A phenylalanine near the C-terminus of UPF0235 protein D4R76_03440, from Methylococcaceae, lay at the heart of the site addressed by this 81-residue minibinder. All structures and outcomes here were computed, and none was measured.

Target: MIRPLDVLVFNIHVQPRASRDEVSGIHGGRIKIRITAPPVDGKANDHLTQFLASEFKVSKRQVVLISGETGRDKRFRIQDPLVIPMWLSDALRQGFIVASK

Starting binder: DNEIVLEFFDPGEADAGGESIEEIKERIEEIREQIKELKEILKNGDFSPFRRLLLILLIIFLKENEARLERKLRRKEAKHQ

The two are predicted to dock like this:
Amino acid sequence: MIRPLDVLVFNIHVQPRASRDEVSGIHGGRIKIRITAPPVDGKANDHLTQFLASEFKVSKRQVVLISGETGRDKRFRIQDPLVIPMWLSDALRQGFIVASK
Amino acid sequence: DNEIVLEFFDPGEADAGGESIEEIKERIEEIREQIKELKEILKNGDFSPFRRLLLILLIIFLKENEARLERKLRRKEAKHQ
């Protein structure tokens, strides 16, 4: 029948009003992402969605904010990613666990 | 849904030299359990090519992390001898 979706979930710490979009490391167990968007939550969330979609080479609808709508600590779901960005590979090398849903 | 949920370690916090021998042992055991779990999933699942590749990569990186912690543990144990 229909194959289940392959889904990747991880946590992000957002730094808005940066000079450019970039992944800048790990902070507090979260991927730290700097974005140029202002700290208005709706704009920052849309900007992050577009950034992650580009990084994982998926469409925007495949990137879903699942928690942290109004804060800097956010949780995203990536549906059917096509690639593993280098910054994600780097984060995995530093240390991680696979958590239960 | 075949979700993979990742939680990362803060490298500054983990490498600050504050981890006890017992904390390192706990991390190693947790990694070993995760490797076992991922291998069982890989053995028994029907996956997209991407998900299969991701699971293999996760196992590889977990084994690398285990090896690093094992060396760290041996060094700390030698200091406390």
């Amino acid at each position: 029948m229909i194959r289940p979706l392959d889904v990747l979930v991880f946590n992000i710490h957002v730094q808005p009003r940066a000079s450019r979009d970039e992944v800048s490391g790990i902070h507090g167990g979260r991927i730290k992402i700097r974005i140029t968007a202002p700290p208005v939550d709706g704009k920052a969330n849309d900007h992050l969605t577009q950034f992650l979609a580009s990084e994982f080479k998926v469409s925007k609808r495949q990137v879903v904010l699942i928690s942290g709508e109004t804060g800097r600590d956010k949780r995203f779901r990536i549906q059917d990613p096509l690639v593993i960005p280098m910054w994600l590979s780097d984060a995995l090398r530093q240390g991680f666990i696979v958590a239960s849903k | 849904d075949n979700e993979i949920v990742l939680e990362f370690f803060d490298p500054g916090e983990a490498d600050a030299g504050g981890e006890s021998i017992e904390e390192i042992k706990e991390r190693i055991e947790e990694i070993r359990e995760q490797i076992k779990e991922l291998k069982e999933i890989l053995k028994n699942g029907d996956f997209s090519p991407f998900r299969r590749l991701l699971l293999i990569l996760l196992i590889i990186f977990l084994k690398e992390n285990e090896a690093r912690l094992e060396r760290k543990l041996r060094r700390k144990e030698a200091k406390h001898q």

That residue, target Phe96, met the binder's first strand and second helix. Each mutant changed binder residues and was compared with the parent, the best design up to that point.

Phe8Gly+Asp10Glu removed a strand ring nestled among target Ile26, Ile31, Leu88, Ala91, Leu92 and Phe96, and lengthened a loop residue hydrogen-bonded to the target's Gly28 backbone. The mutant was inferior by the score. No reliable complex emerged, perhaps because glycine left the hydrophobic pocket empty.

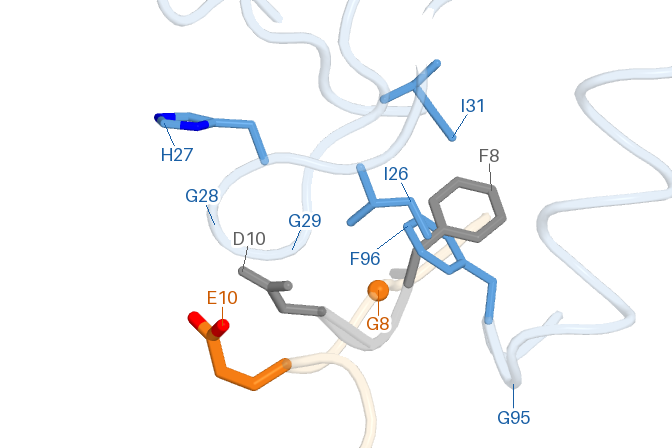
Phe8Gly+Asp10Glu near target Ile26, Gly28 and Phe96, with old side chains gray, new ones orange and target residues blue. Throughout, dashed lines are the polar contacts of just the one model drawn; the description keeps to bonds found in a majority of the models.

Gln34Glu+Leu38Val+Phe50Tyr altered both helices. Gln34 had touched target Ile97 and Val98, hydrogen-bonding to the latter's backbone; Leu38 grazed Val98, and Phe50 covered target Pro81, Leu82, Val83 and Ile84. The score put it below the parent, and its placement was uncertain. A hydroxyl may have suited that nonpolar loop poorly.

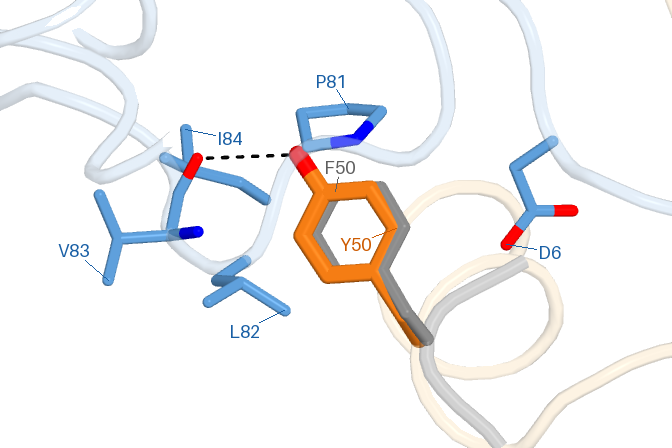
Phe50Tyr beside target Pro81 through Ile84.

Phe8Ile+Phe47Tyr changed the pocket ring and a loop residue with no lasting target contact. It proved inferior, without a dependable binding mode. Branched isoleucine probably could not fill the space of a flat ring.

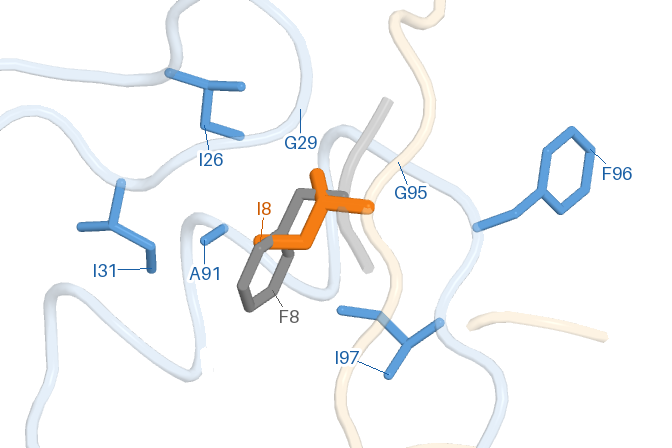
Phe8Ile near target Ile26, Ile31 and Phe96.

In Asn2Thr+Phe50Met+Phe61Leu, Asn2 had paired with the backbone of target Val7, Phe50 had covered the nonpolar loop, and Phe61 had rested on target Leu92, Arg93 and Phe96. This mutant was far inferior and could not be placed reliably. Losing two aromatic faces at once was a plausible cause.

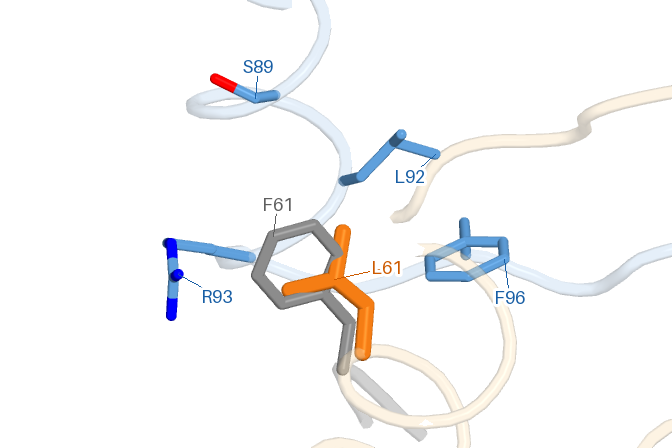
Phe61Leu near target Leu92, Arg93 and Phe96.

Glu3Gln+Leu6Ile+Gln34Trp neutralized a salt-bridge partner of target Arg77, reshaped a leucine touching target Leu8, Leu92 and Phe96, and enlarged the residue beside target Val98. By the score it was inferior. The complex was uncertain, so lost charge and altered shape could not be told apart.

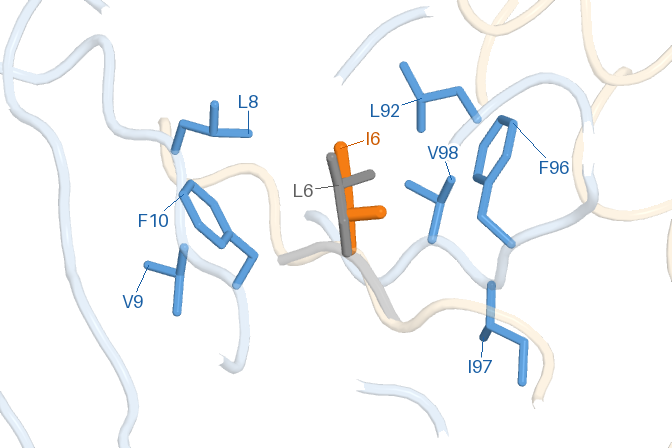
Leu6Ile among target Leu8, Leu92 and Phe96.

Asp10Asn+Phe61Trp took the charge off the partner of target Gly28 and enlarged the ring against target Leu92 and Phe96. An inferior score followed, with no trustworthy arrangement. The indole may have been too bulky between the helices.

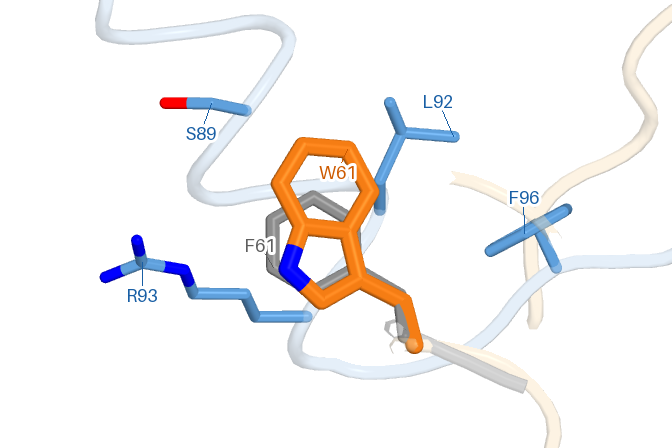
Phe61Trp near target Leu92, Arg93 and Phe96.

Phe8Ile+Phe50Trp replaced the rings in the target's pocket and on its Pro81–Ile84 loop. It scored as far inferior, and its position was unresolved. The drop exceeded that of the earlier Phe8Ile mutant, suggesting that tryptophan also fitted poorly.

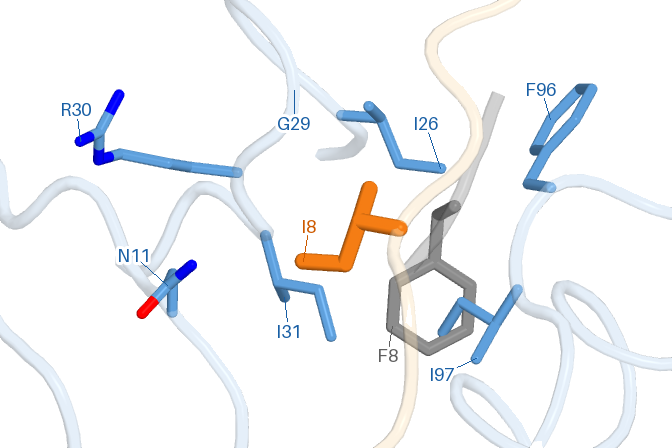
Phe8Ile near target Ile26, Gly29 and Ile31.

Asp10His+Phe50Val altered the contact with target Gly28 and shrank the cover over target Pro81–Ile84. The result was far inferior, lacking a credible complex. Valine was probably too short to span the loop, though histidine may have contributed.

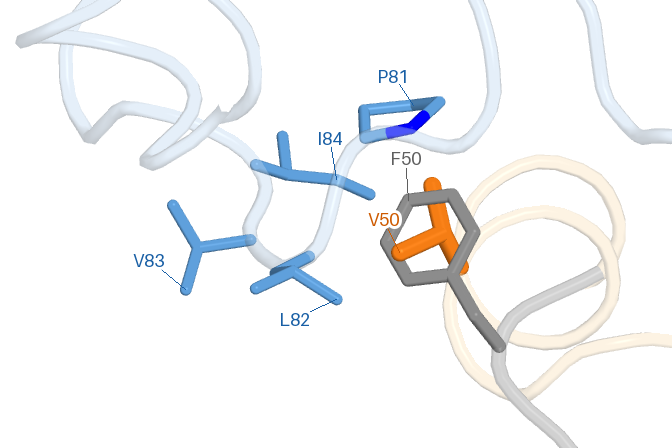
Phe50Val beside target Pro81 through Ile84.

Glu7Asn+Glu37Lys changed a strand residue that paired with target Ile97 and touched Ala99, plus a first-helix residue without stable target contacts. This mutant was superior by the score and became the parent. Asn7 kept the backbone bond and leaned on Ile97, while Lys37 made no lasting contact. Binder Asp1 gained target Leu5, Val7 and a salt bridge to Arg77. Shedding negative charge near a nonpolar strand may have helped, but neither change was tested alone.

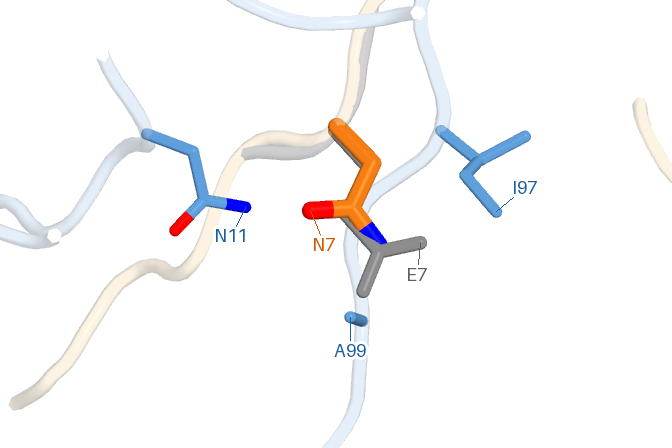
Glu7Asn near target Ile97 and Ala99.

Arg51Met+Leu54Phe lay in the second helix, where Arg51 had touched target Asp6 and Leu54 had only brushed target Leu8 and Ile84. It was superior, and both changes were kept. Met51 touched target Asp6 and Pro81, while Phe54 reached Leu8, Ile84 and Leu92, probably filling a hydrophobic gap. Binder Lys37 also gained a hydrogen bond to the target's Val98 backbone.

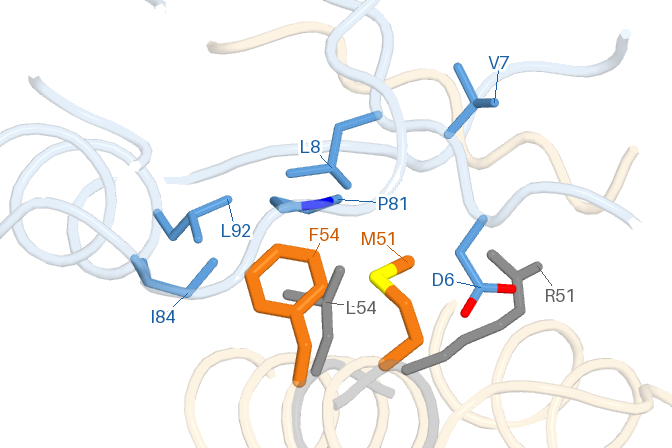
Arg51Met+Leu54Phe near target Asp6, Leu8, Ile84 and Leu92.

Pro11Ser+Gln34Ser+Asp46Lys replaced a loop proline touching target Gln94, the glutamine bonded to target Val98, and a loop residue skimming target Asp6. The score judged it superior, making it the parent. Ser11 hydrogen-bonded to the target's Ile26 backbone, Ser34 preserved the Val98 bond, and Lys46 remained peripheral. Binder Asn65 gained a bond to target Leu92, while binder Glu64 lost its salt bridge to target Arg93. New backbone bonds may have helped, though no single change could be credited.

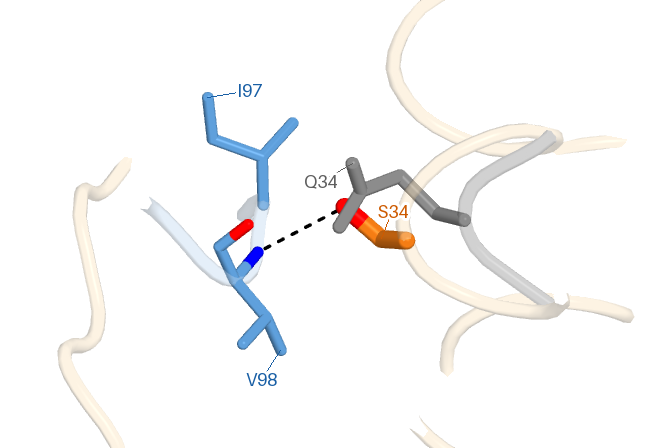
Gln34Ser beside target Ile97 and Val98.

Phe9Glu+Phe50Pro removed a loop ring lying across target Gly95, Phe96 and Ile97, along with the ring on target Pro81–Ile84. It was inferior to the parent. Glu9 retained the backbone bond and contact with Gly95 but lost the other two residues, and Pro50 held no lasting contact. Reduced hydrophobic burial was the likely cost.

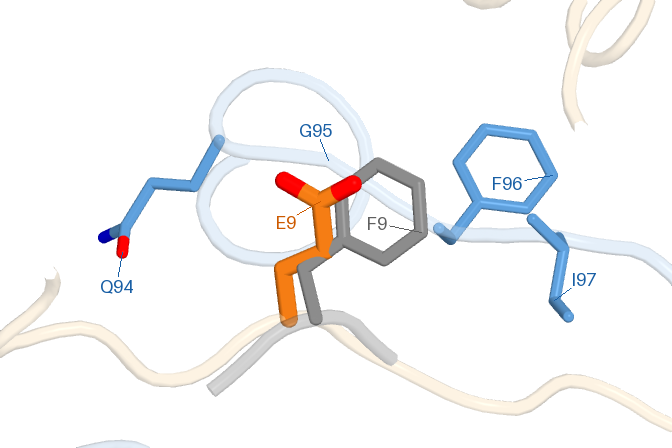
Phe9Glu near target Gly95, Phe96 and Ile97.

Ser34Glu+Phe54Ala+Phe61Tyr changed the partner of target Val98, the ring reaching target Leu8 and Ile84, and the ring beside target Arg93 and Phe96. This combination was far inferior, with no convincing complex. Alanine probably reopened the gap at position 54, although the other changes could also have hurt.

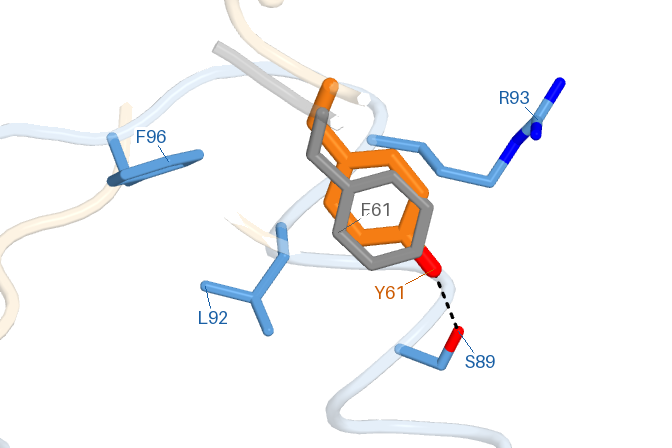
Phe61Tyr near target Leu92, Arg93 and Phe96.

Asp1Trp+Glu3Asp altered both salt-bridge partners of target Arg77; Asp1 had also bonded to target Leu5, and Glu3 had touched Val7 and Val9. By the score it was far inferior, and its docking was uncertain. Removing one acid and shortening the other may have left the arginine unpaired.

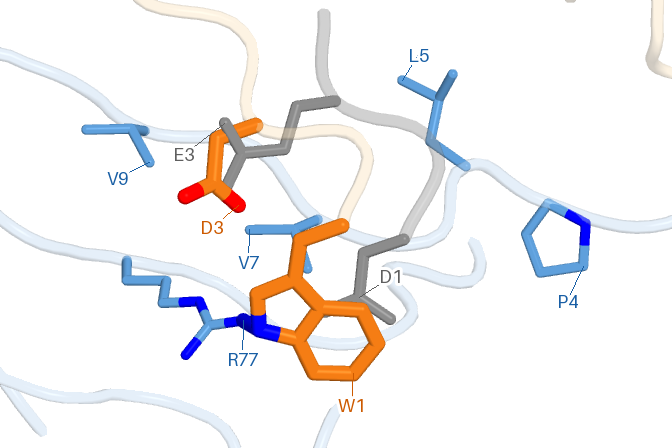
Asp1Trp+Glu3Asp near target Leu5, Val7 and Arg77.

Ile4Leu+Asp10Ser changed a residue paired with the backbone of target Val7 and Val9, and an aspartate that now only skirted target Ile26–Gly29. It was roughly level with the parent, which stayed. Leu4 kept the pairing and touched target Val98, while Ser10 remained marginal. Neither original side chain appeared essential.

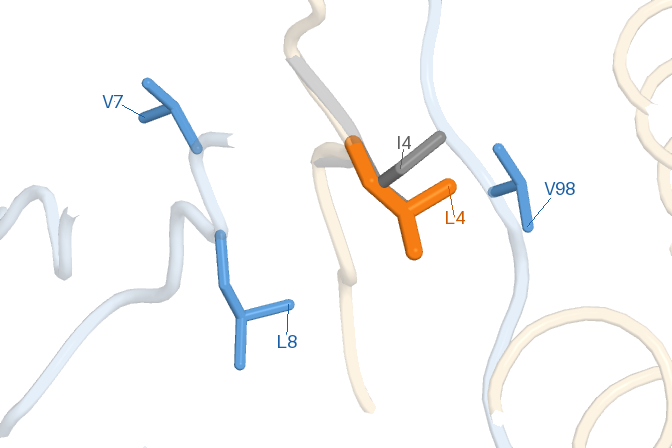
Ile4Leu near target Val7, Leu8 and Val98.

Asn2Arg+Ser34Asp+Leu62Asp replaced residues bonded to target Leu5, Asp6 and Val7, bonded to target Val98, and touching target Phe96, respectively. The score was essentially unchanged, and the parent was retained. Arg2 kept the backbone pairing, touched target Pro4 and formed a salt bridge with Asp6. Both aspartates preserved their predecessors' contacts. These positions seemed tolerant, unless gains and losses cancelled.

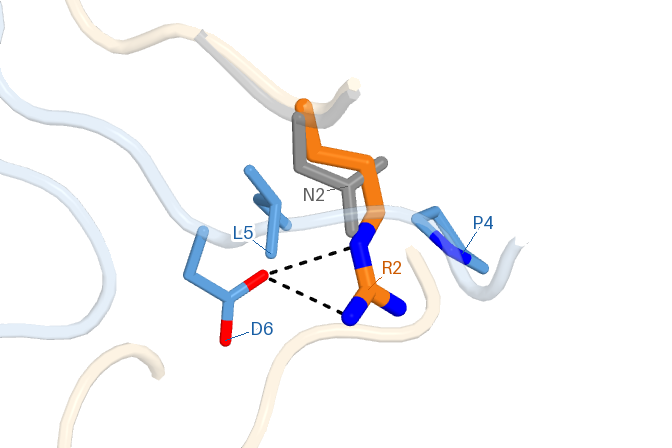
Asn2Arg near target Pro4, Leu5 and Asp6.

Phe9Pro+Phe50Val replaced the rings on target Gly95–Ile97 and Pro81–Ile84. The mutant was far inferior by the score. Pro9 touched only Gly95 and, lacking an amide hydrogen, lost the backbone bond; Val50 merely grazed Pro81 and Leu82. Losing that bond on top of both rings plausibly explained the drop.

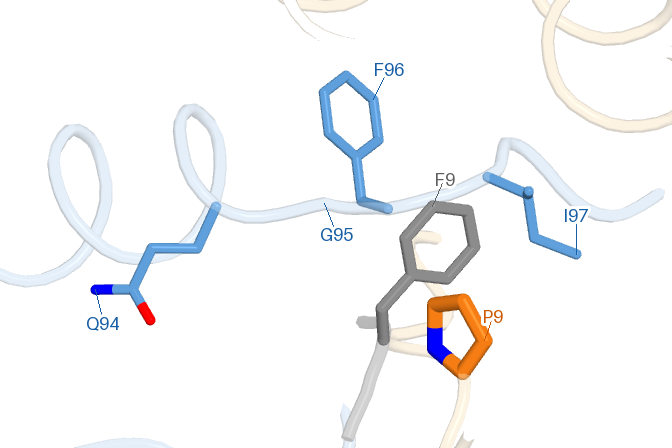
Phe9Pro near target Gly95, Phe96 and Ile97.

The best design overall carried Glu7Asn+Pro11Ser+Gln34Ser+Glu37Lys+Asp46Lys+Arg51Met+Leu54Phe. It was far superior to the start by the score, with a confidently predicted interface.

Final binder: DNEIVLNFFDSGEADAGGESIEEIKERIEEIRESIKKLKEILKNGKFSPFMRLFLILLIIFLKENEARLERKLRRKEAKHQ

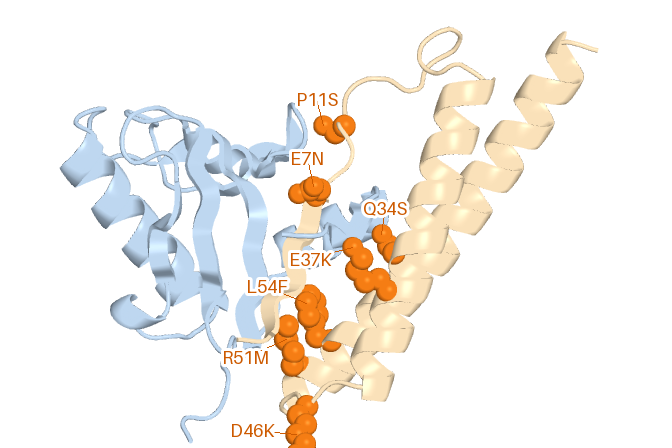
The final complex, with the target pale blue, the binder pale orange and side chains differing from the start as orange spheres.

The predictions favored a binder strand pairing with two target segments, Leu5–Val9 and Gly95–Ala99, surrounded by phenylalanines. Binder Phe8 filled the pocket by target Ile26 and Phe96, Phe9 covered Gly95–Ile97, Phe50 covered Pro81–Ile84, Phe54 reached Leu8 and Ile84, and Phe61 lay against Leu92 and Phe96. Every mutant replacing one of these rings was inferior, even with another aromatic, although each also carried other changes.

Around that core, the predictions favored acids at binder positions 1 and 3 for target Arg77, and polar residues at 11, 34 and 37 to bond with the target's backbone. Binder positions 2, 4, 10 and 62 accepted some variation. They disfavored shrinking, enlarging or adding polarity to the core rings, placing long side chains such as glutamate or tryptophan at 34, and putting proline at 9, where the backbone supplied a hydrogen bond.